# Antibody mutations at the RWD domain of mouse RNF25

The starting design was an antibody Fv set against a mostly helical face of the RWD domain of RNF25, a mouse E3 ubiquitin ligase.

Target: SEVEVLESIYLDELQVMKGNGRSPWEIFITLHPATAEVQDSQFVCFTLVLRIPVQYPHEVPQISIRNPRGLSDEQIHKISQALGHVAKEGLGTAMLYELIEKGKEILTDN

Starting design: VH: QVQLVQSGAEVKKPGASVKVSCKAFGYDIIYYYMHWVRQAPGQGLEWVGWINNDNGNTNYAQKFQGRVTMTRDTSISTAYMELSRLRSDDTAVYYCARSTTASSPFRIWGQGTMVTVSS VL: DIQMTQSPSSVSASVGDRVTIACRASESVGFFLNWYQQRPGKAPQLLIYAALILASGVPSRFSGSGSGTDFTLTINSLQPEDFATYYCQQSFSLRWTFGGGTKLEIK

A model of the two together, with the target as the first chain:
């Protein structure tokens, strides 16, 4: 499945909470800029939470940003808008990989 | 509903320039990159470069550095590629293609624009 | 720039056959490897991305494998519509490169 492939790509960075029939699957990944090796970049991060509905990919995942660091409220709003647009545009297709990679890129462009 | 529509075929003489357009429908281009890929008759695919539609930043293949310019006009959802000092081996179909990030695949392709360079 | 080498450059096969196409990168590209199918006279279409993930609408007879430098596209039980040219492409570096292509022809 898509999630198993993501576990191969992101390894221990990706945390998966399987659904239990009434609860949807959730994916957690803390995102850092691609330049995280630079000392100041280490303080910029957030945890992307993707709640995967039963009808996914015909229904977009619920996107939440948790534990932001080094980001203003305006920057968080822009990230949410970008991820929301990408998700909506990707409706009907596997989109989790692109959402994760877009989040990382937006942080890098900070 | 999402599609990329390119300008029509062009015939040019060596030394001229060509500017190909790629109009996006069904999405907001500022969240995506536009790439240009060309294919000479009977040959494989060759990446020309990309533009980040949000900030206008570009990245070009080494072969085209100094001859290609990529721009966009977000108000009309259109990306452009201009190739200068044309020569006969620039004859190719030029495609625009969208990616979500600088590392993600080309999910949406334009129909292609044939550019013929002949004397 | 990272060189992408595809093999074979062409292959002749029959409907129902299993075909594998190899792609090798001159240096590691991780999972940033994509496969495209191009039918004659048409724009390329995305087939597989992130080395392993089938694009939406792509039949399950297609699969991708590999990471790093060595990648394989496999087509199980070829269908008439699969006769096309296939390209690998790395998206790891700032300058993207395609393999030379593999033309799949009917025997």
């Amino acid at each position: 499945s898509e999630v198993e492939v993501l576990e191969s790509i992101y390894l221990d960075e990706l945390q998966v909470m399987k659904g239990n029939g009434r609860s949807p699957w959730e994916i957690f990944i803390t995102l850092h800029p691609a330049t995280a090796e630079v000392q100041d970049s280490q303080f910029v991060c957030f945890t992307l939470v993707l709640r995967i509905p039963v009808q996914y990919p015909h229904e977009v995942p619920q996107i939440s940003i948790r534990n932001p660091r080094g980001l203003s409220d305006e920057q968080i709003h822009k990230i949410s808008q970008a991820l929301g647009h990408v998700a909506k545009e990707g409706l009907g297709t596997a989109m989790l990989y692109e959402l994760i990679e877009k989040g990382k890129e937006i942080l890098t462009d900070n | 509903q999402v599609q990329l529509v390119q300008s029509g075929a062009e015939v040019k003489k060596p030394g001229a320039s060509v500017k190909v357009s790629c109009k996006a429908f069904g999405y907001d281009i500022i969240y995506y990159y536009m790439h240009w890929v060309r294919q000479a008759p009977g040959q494989g695919l060759e990446w020309v470069g990309w533009i980040n539609n949000d900030n206008g930043n570009t990245n070009y293949a080494q072969k085209f550095q100094g001859r290609v310019t990529m721009t966009r006009d977000t108000s009309i959802s259109t990306a452009y590629m201009e190739l200068s000092r044309l020569r006969s081996d620039d004859t190719a179909v030029y495609y625009c293609a969208r990616s979500t990030t600088a590392s993600s695949p080309f999910r949406i392709w334009g129909q292609g624009t044939m550019v013929t360079v002949s004397s | 720039d990272i060189q992408m080498t595809q093999s074979p450059s062409s292959v002749s096969a029959s409907v129902g056959d299993r075909v594998t196409i190899a792609c090798r990168a001159s240096e590691s590209v991780g999972f940033f490897l994509n496969w495209y199918q191009q039918r004659p006279g048409k724009a390329p279409q995305l087939l597989i991305y992130a080395a392993l993930i089938l694009a939406s609408g792509v039949p399950s007879r297609f699969s991708g494998s590999g990471s790093g430098t060595d990648f394989t596209l496999t087509i199980n039980s070829l269908q008439p519509e699969d006769f096309a040219t296939y390209y690998c492409q790395q998206s790891f570096s700032l300058r993207w490169t395609f393999g030379g292509g593999t033309k799949l022809e009917i025997k």

Numbering runs sequentially along each chain. Heavy CDR-H1 lay against target A82, H85 and V86, while CDR-H3 met target K102 and the acidic E98, E101 and E105. The light chain covered target V5, S8, I9 and Y97.

All structures and binding effects here were computed, not measured. Each mutation was made on the best design so far and compared with it.

## Heavy T100K

With heavy T100K, the design ranked far worse. This CDR-H3 threonine had nestled against target V86 and K102, hydrogen bonding to E98 and, through its backbone, to K102. The lysine variant could not be placed reliably, but a long, positive side chain probably fitted badly beside target K102.

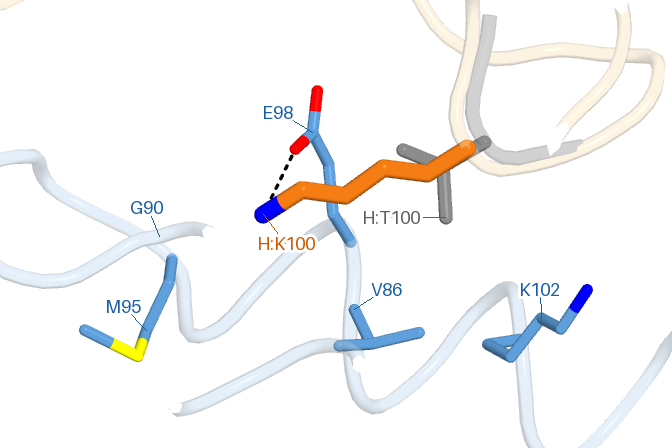
Heavy T100K near target V86, E98 and K102, with the old side chain gray, the new one orange and target residues blue. The close-ups each come from a single predicted structure, whose polar contacts are dashed; a bond that most other predictions lack is treated as absent in the text.

## Heavy S104N

Heavy S104N weakened predicted binding. Asparagine rested against target E98, which the CDR-H3 serine had only grazed. However, heavy T100 lost its hydrogen bond to that glutamate, and heavy R98 its salt bridge to target E89. The new contact may have come at the expense of more useful ones.

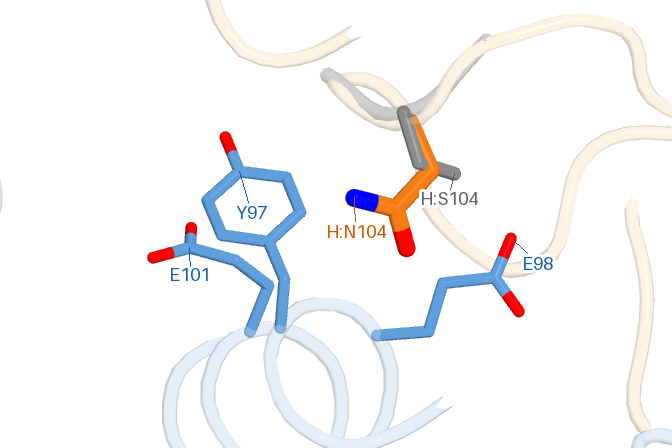
Heavy S104N beside target Y97, E98 and E101.

## Heavy R107T

Heavy R107T left the ranking about the same and was not kept. The CDR-H3 arginine had formed a salt bridge with target E98, which threonine hardly reached. That bridge apparently added little net benefit, perhaps because pairing charges also means stripping water from them.

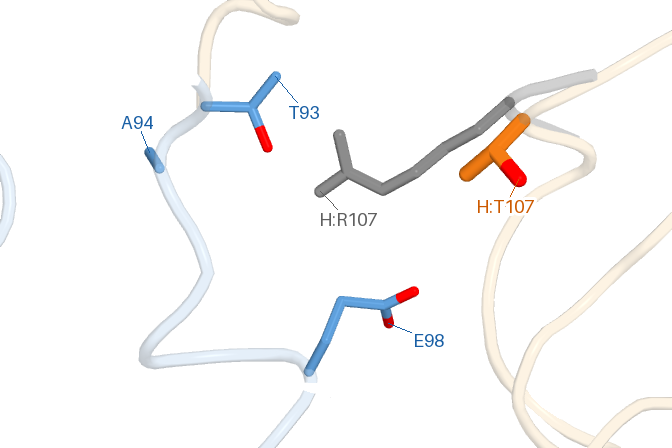
Heavy R107T with target T93, A94 and E98.

## Heavy P105Q

Heavy P105Q gave a better predicted binder and was carried forward. Proline had scarcely met target E98, whereas glutamine hydrogen bonded to it from CDR-H3. A neutral donor long enough to reach the carboxylate plausibly outweighed the lost contact between heavy Y32 and target V86.

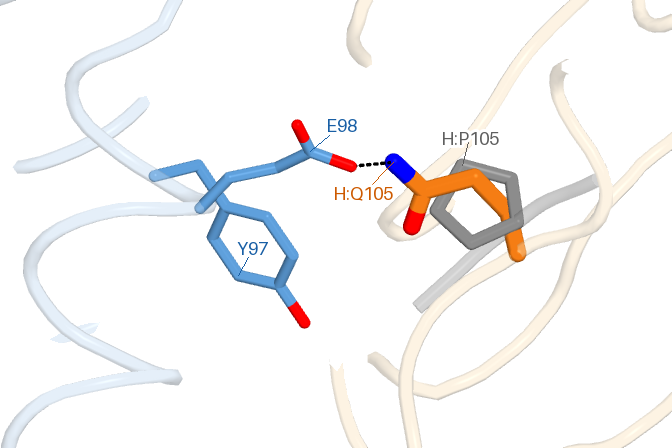
Heavy P105Q near target Y97 and E98.

## Heavy Y31S

Predicted binding was far weaker after heavy Y31S. The CDR-H1 tyrosine had lain against target A82 and H85. Serine preserved the backbone hydrogen bond to target K102 but lost that packing, suggesting that the ring's coverage of the helix was what mattered.

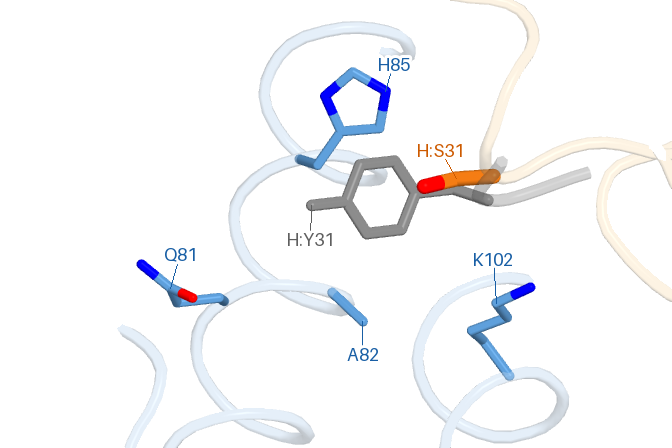
Heavy Y31S with target Q81, A82, H85 and K102.

## Heavy Q105E

The predicted effect of heavy Q105E was negative. Glutamate has nearly the shape of glutamine, but it replaced the hydrogen bond to target E98 with a nearby like charge, making repulsion the likely cause. The backbone of heavy A102 also lost its bond to target E105.

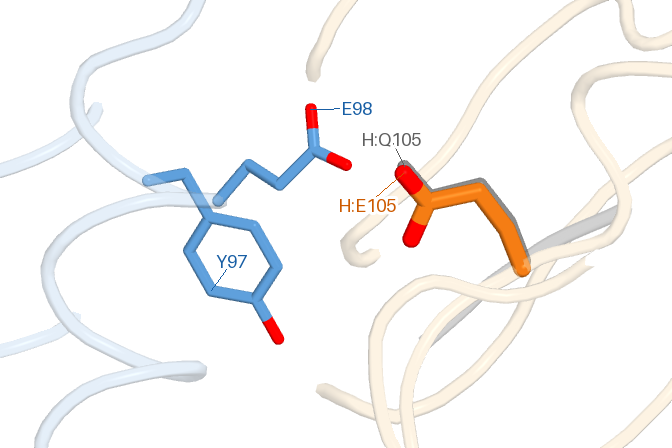
Heavy Q105E beside target Y97 and E98.

## Heavy S104T

Heavy S104T ranked better and became the best design so far. Serine had no consistent target contact in this background, while threonine fitted against target Y97 and E101. Its extra methyl group seems to have filled a small space without the disruption seen with asparagine.

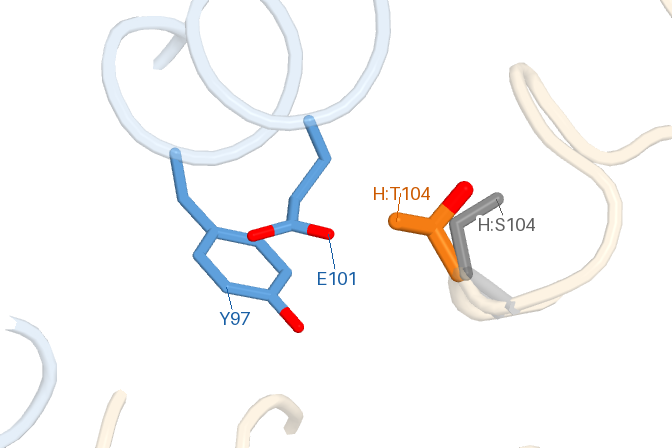
Heavy S104T near target Y97 and E101.

## Heavy T100V

Heavy T100V made no clear difference to predicted binding, so threonine stayed. Valine gave up the hydrogen bond to target E98 but touched V86, E98 and K102 and kept the backbone bond to K102. Set beside the lysine result, this suggests that a compact shape mattered more than the hydroxyl.

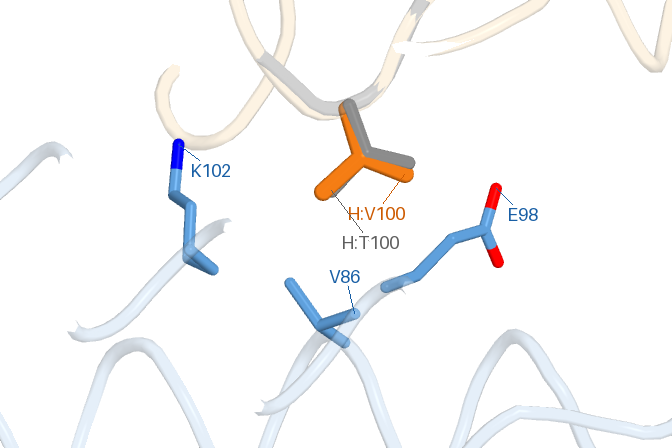
Heavy T100V with target V86, E98 and K102.

## Heavy Q105N

The design with heavy Q105N ranked about level, and glutamine was retained. The shorter amide only brushed target E98, losing the hydrogen bond. Heavy R107 gained a salt bridge to target E89, which may have compensated, or glutamine's advantage over proline may not have come from its bond alone.

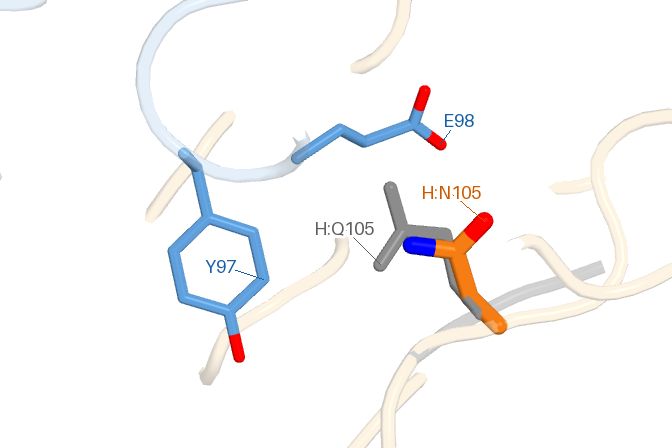
Heavy Q105N near target Y97 and E98.

## Light L52W

Light L52W produced a far poorer predicted binder. The CDR-L2 leucine had touched target V5, and tryptophan reached S8 as well. Yet light I53 lost contact with target Y97, heavy T100 with target K102, and heavy V2 with target E89. The bulky ring may have shifted how the whole Fv sat.

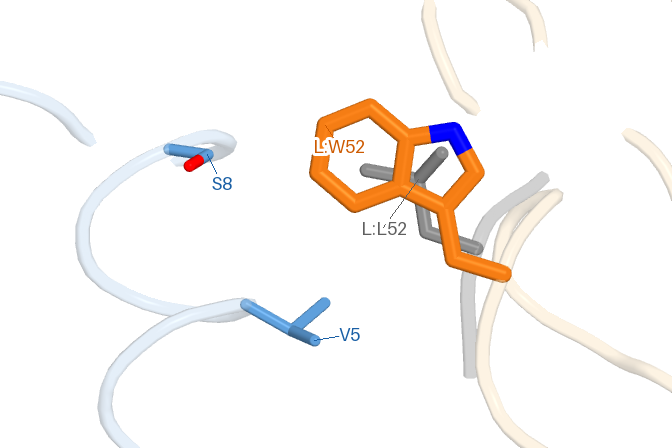
Light L52W beside target V5 and S8.

## Heavy Q105K

Heavy Q105K ranked worse. Lysine replaced glutamine's hydrogen bond to target E98 with a salt bridge, but heavy R107 lost its own bridge to that residue and its bond to the target A94 backbone, pairing with target E89 instead. The positive side chains probably competed for the same carboxylate.

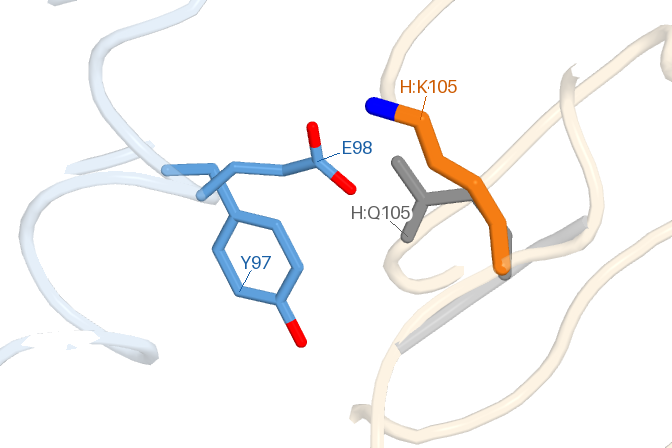
Heavy Q105K with target Y97 and E98.

## Light F32K

Predicted binding was slightly stronger with light F32K, which was carried forward. The CDR-L1 phenylalanine had leaned on target E101. Lysine formed a salt bridge with it and a hydrogen bond to target Y97, so an amine seems to have suited this polar spot a little better than a nonpolar ring.

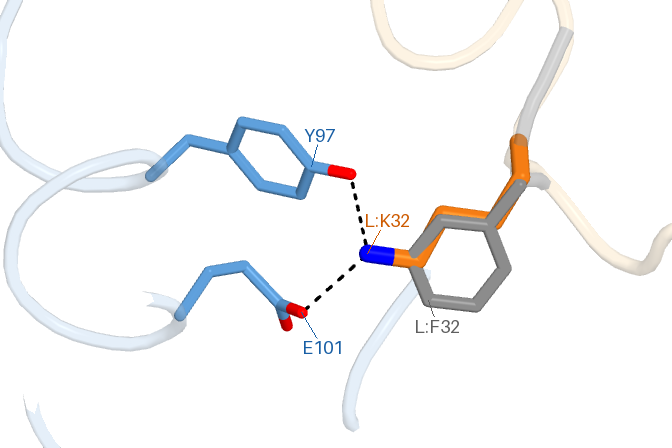
Light F32K near target Y97 and E101.

## Light K32H

Light K32H had a roughly neutral predicted effect, and lysine remained. Histidine kept the hydrogen bond to target Y97 without the salt bridge to E101. The bond that both residues shared may therefore have counted for more than the charge.

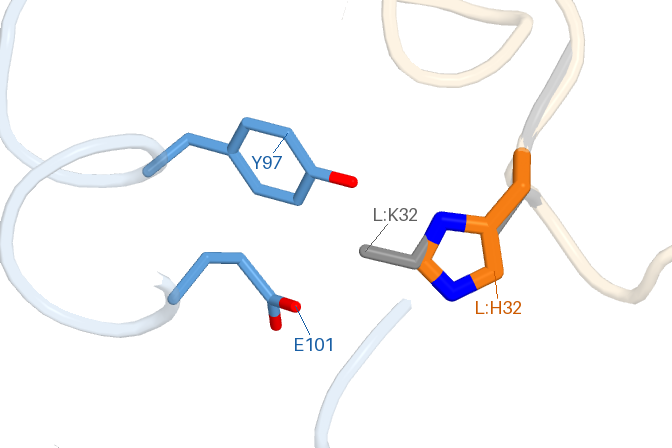
Light K32H beside target Y97 and E101.

## Heavy R107D

Heavy R107D made a poorer predicted binder. Arginine's salt bridge to target E98 and hydrogen bond to the target A94 backbone disappeared, leaving aspartate close to E98. Since neutral threonine had been tolerated in an earlier background, repulsion is a likelier explanation than the loss of arginine alone.

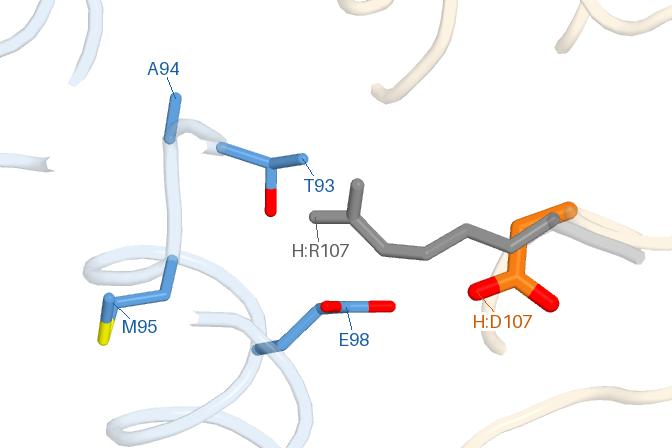
Heavy R107D with target T93, A94, M95 and E98.

## Heavy Y32N

After heavy Y32N, the design ranked slightly worse. The CDR-H1 ring had covered target H85 and V86, whereas asparagine hydrogen bonded to target E89. That bond, along with new contacts from heavy Y27 to target H85 and K88, may have softened the loss.

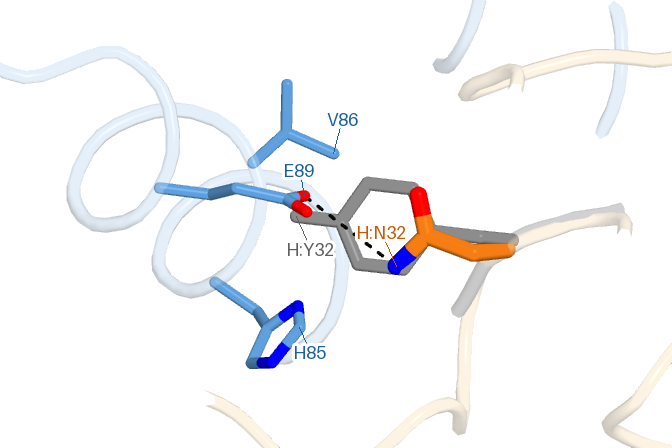
Heavy Y32N near target H85, V86 and E89.

## Heavy A102R

Heavy A102R left predicted binding essentially unchanged and was not kept. Arginine retained the CDR-H3 backbone hydrogen bond to target E105 and added salt bridges to target E105 and D109. The contacts do not explain why this brought no gain.

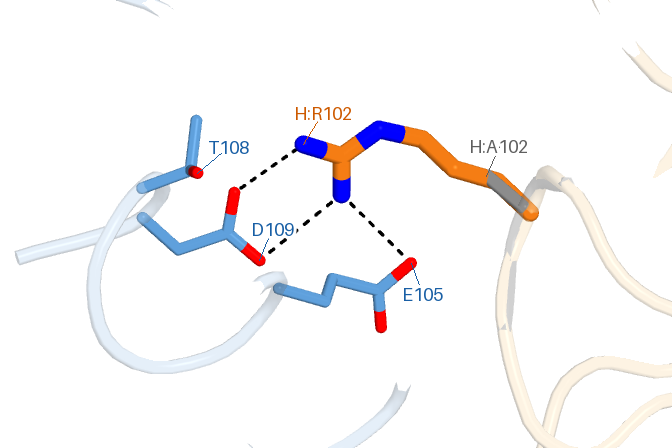
Heavy A102R beside target E105, T108 and D109.

## Heavy Y33N

Heavy Y33N had a slightly negative predicted effect. The CDR-H1 tyrosine had both rested against target E105 and hydrogen bonded to it. Asparagine made only glancing contact, probably because it was too short to do either job.

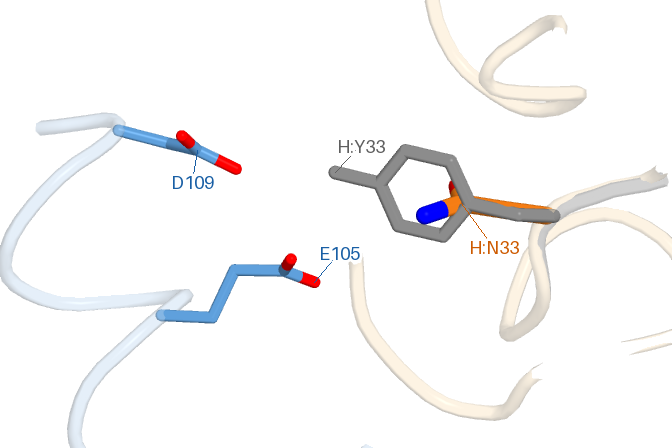
Heavy Y33N with target E105 and D109.

## The final design and what the target wants

The best design overall carried heavy P105Q + heavy S104T + light F32K. It ranked far better than the start, and its interface was modelled with confidence.

Final design: VH: QVQLVQSGAEVKKPGASVKVSCKAFGYDIIYYYMHWVRQAPGQGLEWVGWINNDNGNTNYAQKFQGRVTMTRDTSISTAYMELSRLRSDDTAVYYCARSTTASTQFRIWGQGTMVTVSS VL: DIQMTQSPSSVSASVGDRVTIACRASESVGFKLNWYQQRPGKAPQLLIYAALILASGVPSRFSGSGSGTDFTLTINSLQPEDFATYYCQQSFSLRWTFGGGTKLEIK

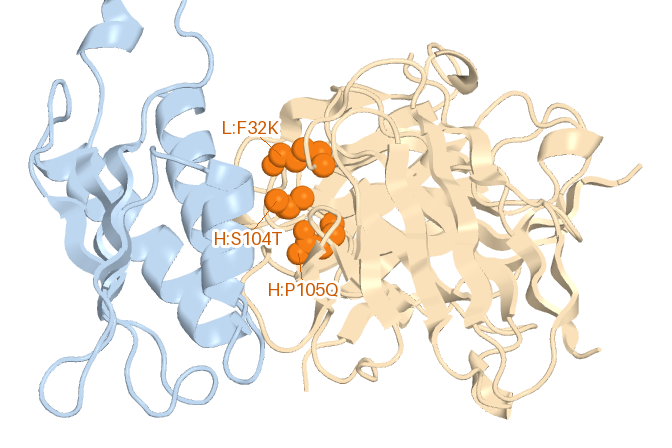
The final complex, with the target pale blue, the binder pale orange and side chains that differ from the start as orange spheres.

The predictions favored aromatic cover over target A82, H85 and V86, above all from heavy Y31 and more modestly from heavy Y32, with heavy Y33 reaching target E105. In CDR-H3 they favored compact, branched side chains: threonine or valine at heavy 100, and threonine at heavy 104. Heavy 105 did best with a neutral amide facing target E98, and light 32 with lysine or histidine bonding to target Y97.

The predictions argued against acidic residues at heavy 105 and 107, and against tryptophan in place of leucine at light 52. Although this target face is acidic, added positive charge was no general route to stronger predicted binding: it made no difference at heavy 102, hurt at heavy 105 and hurt greatly at heavy 100.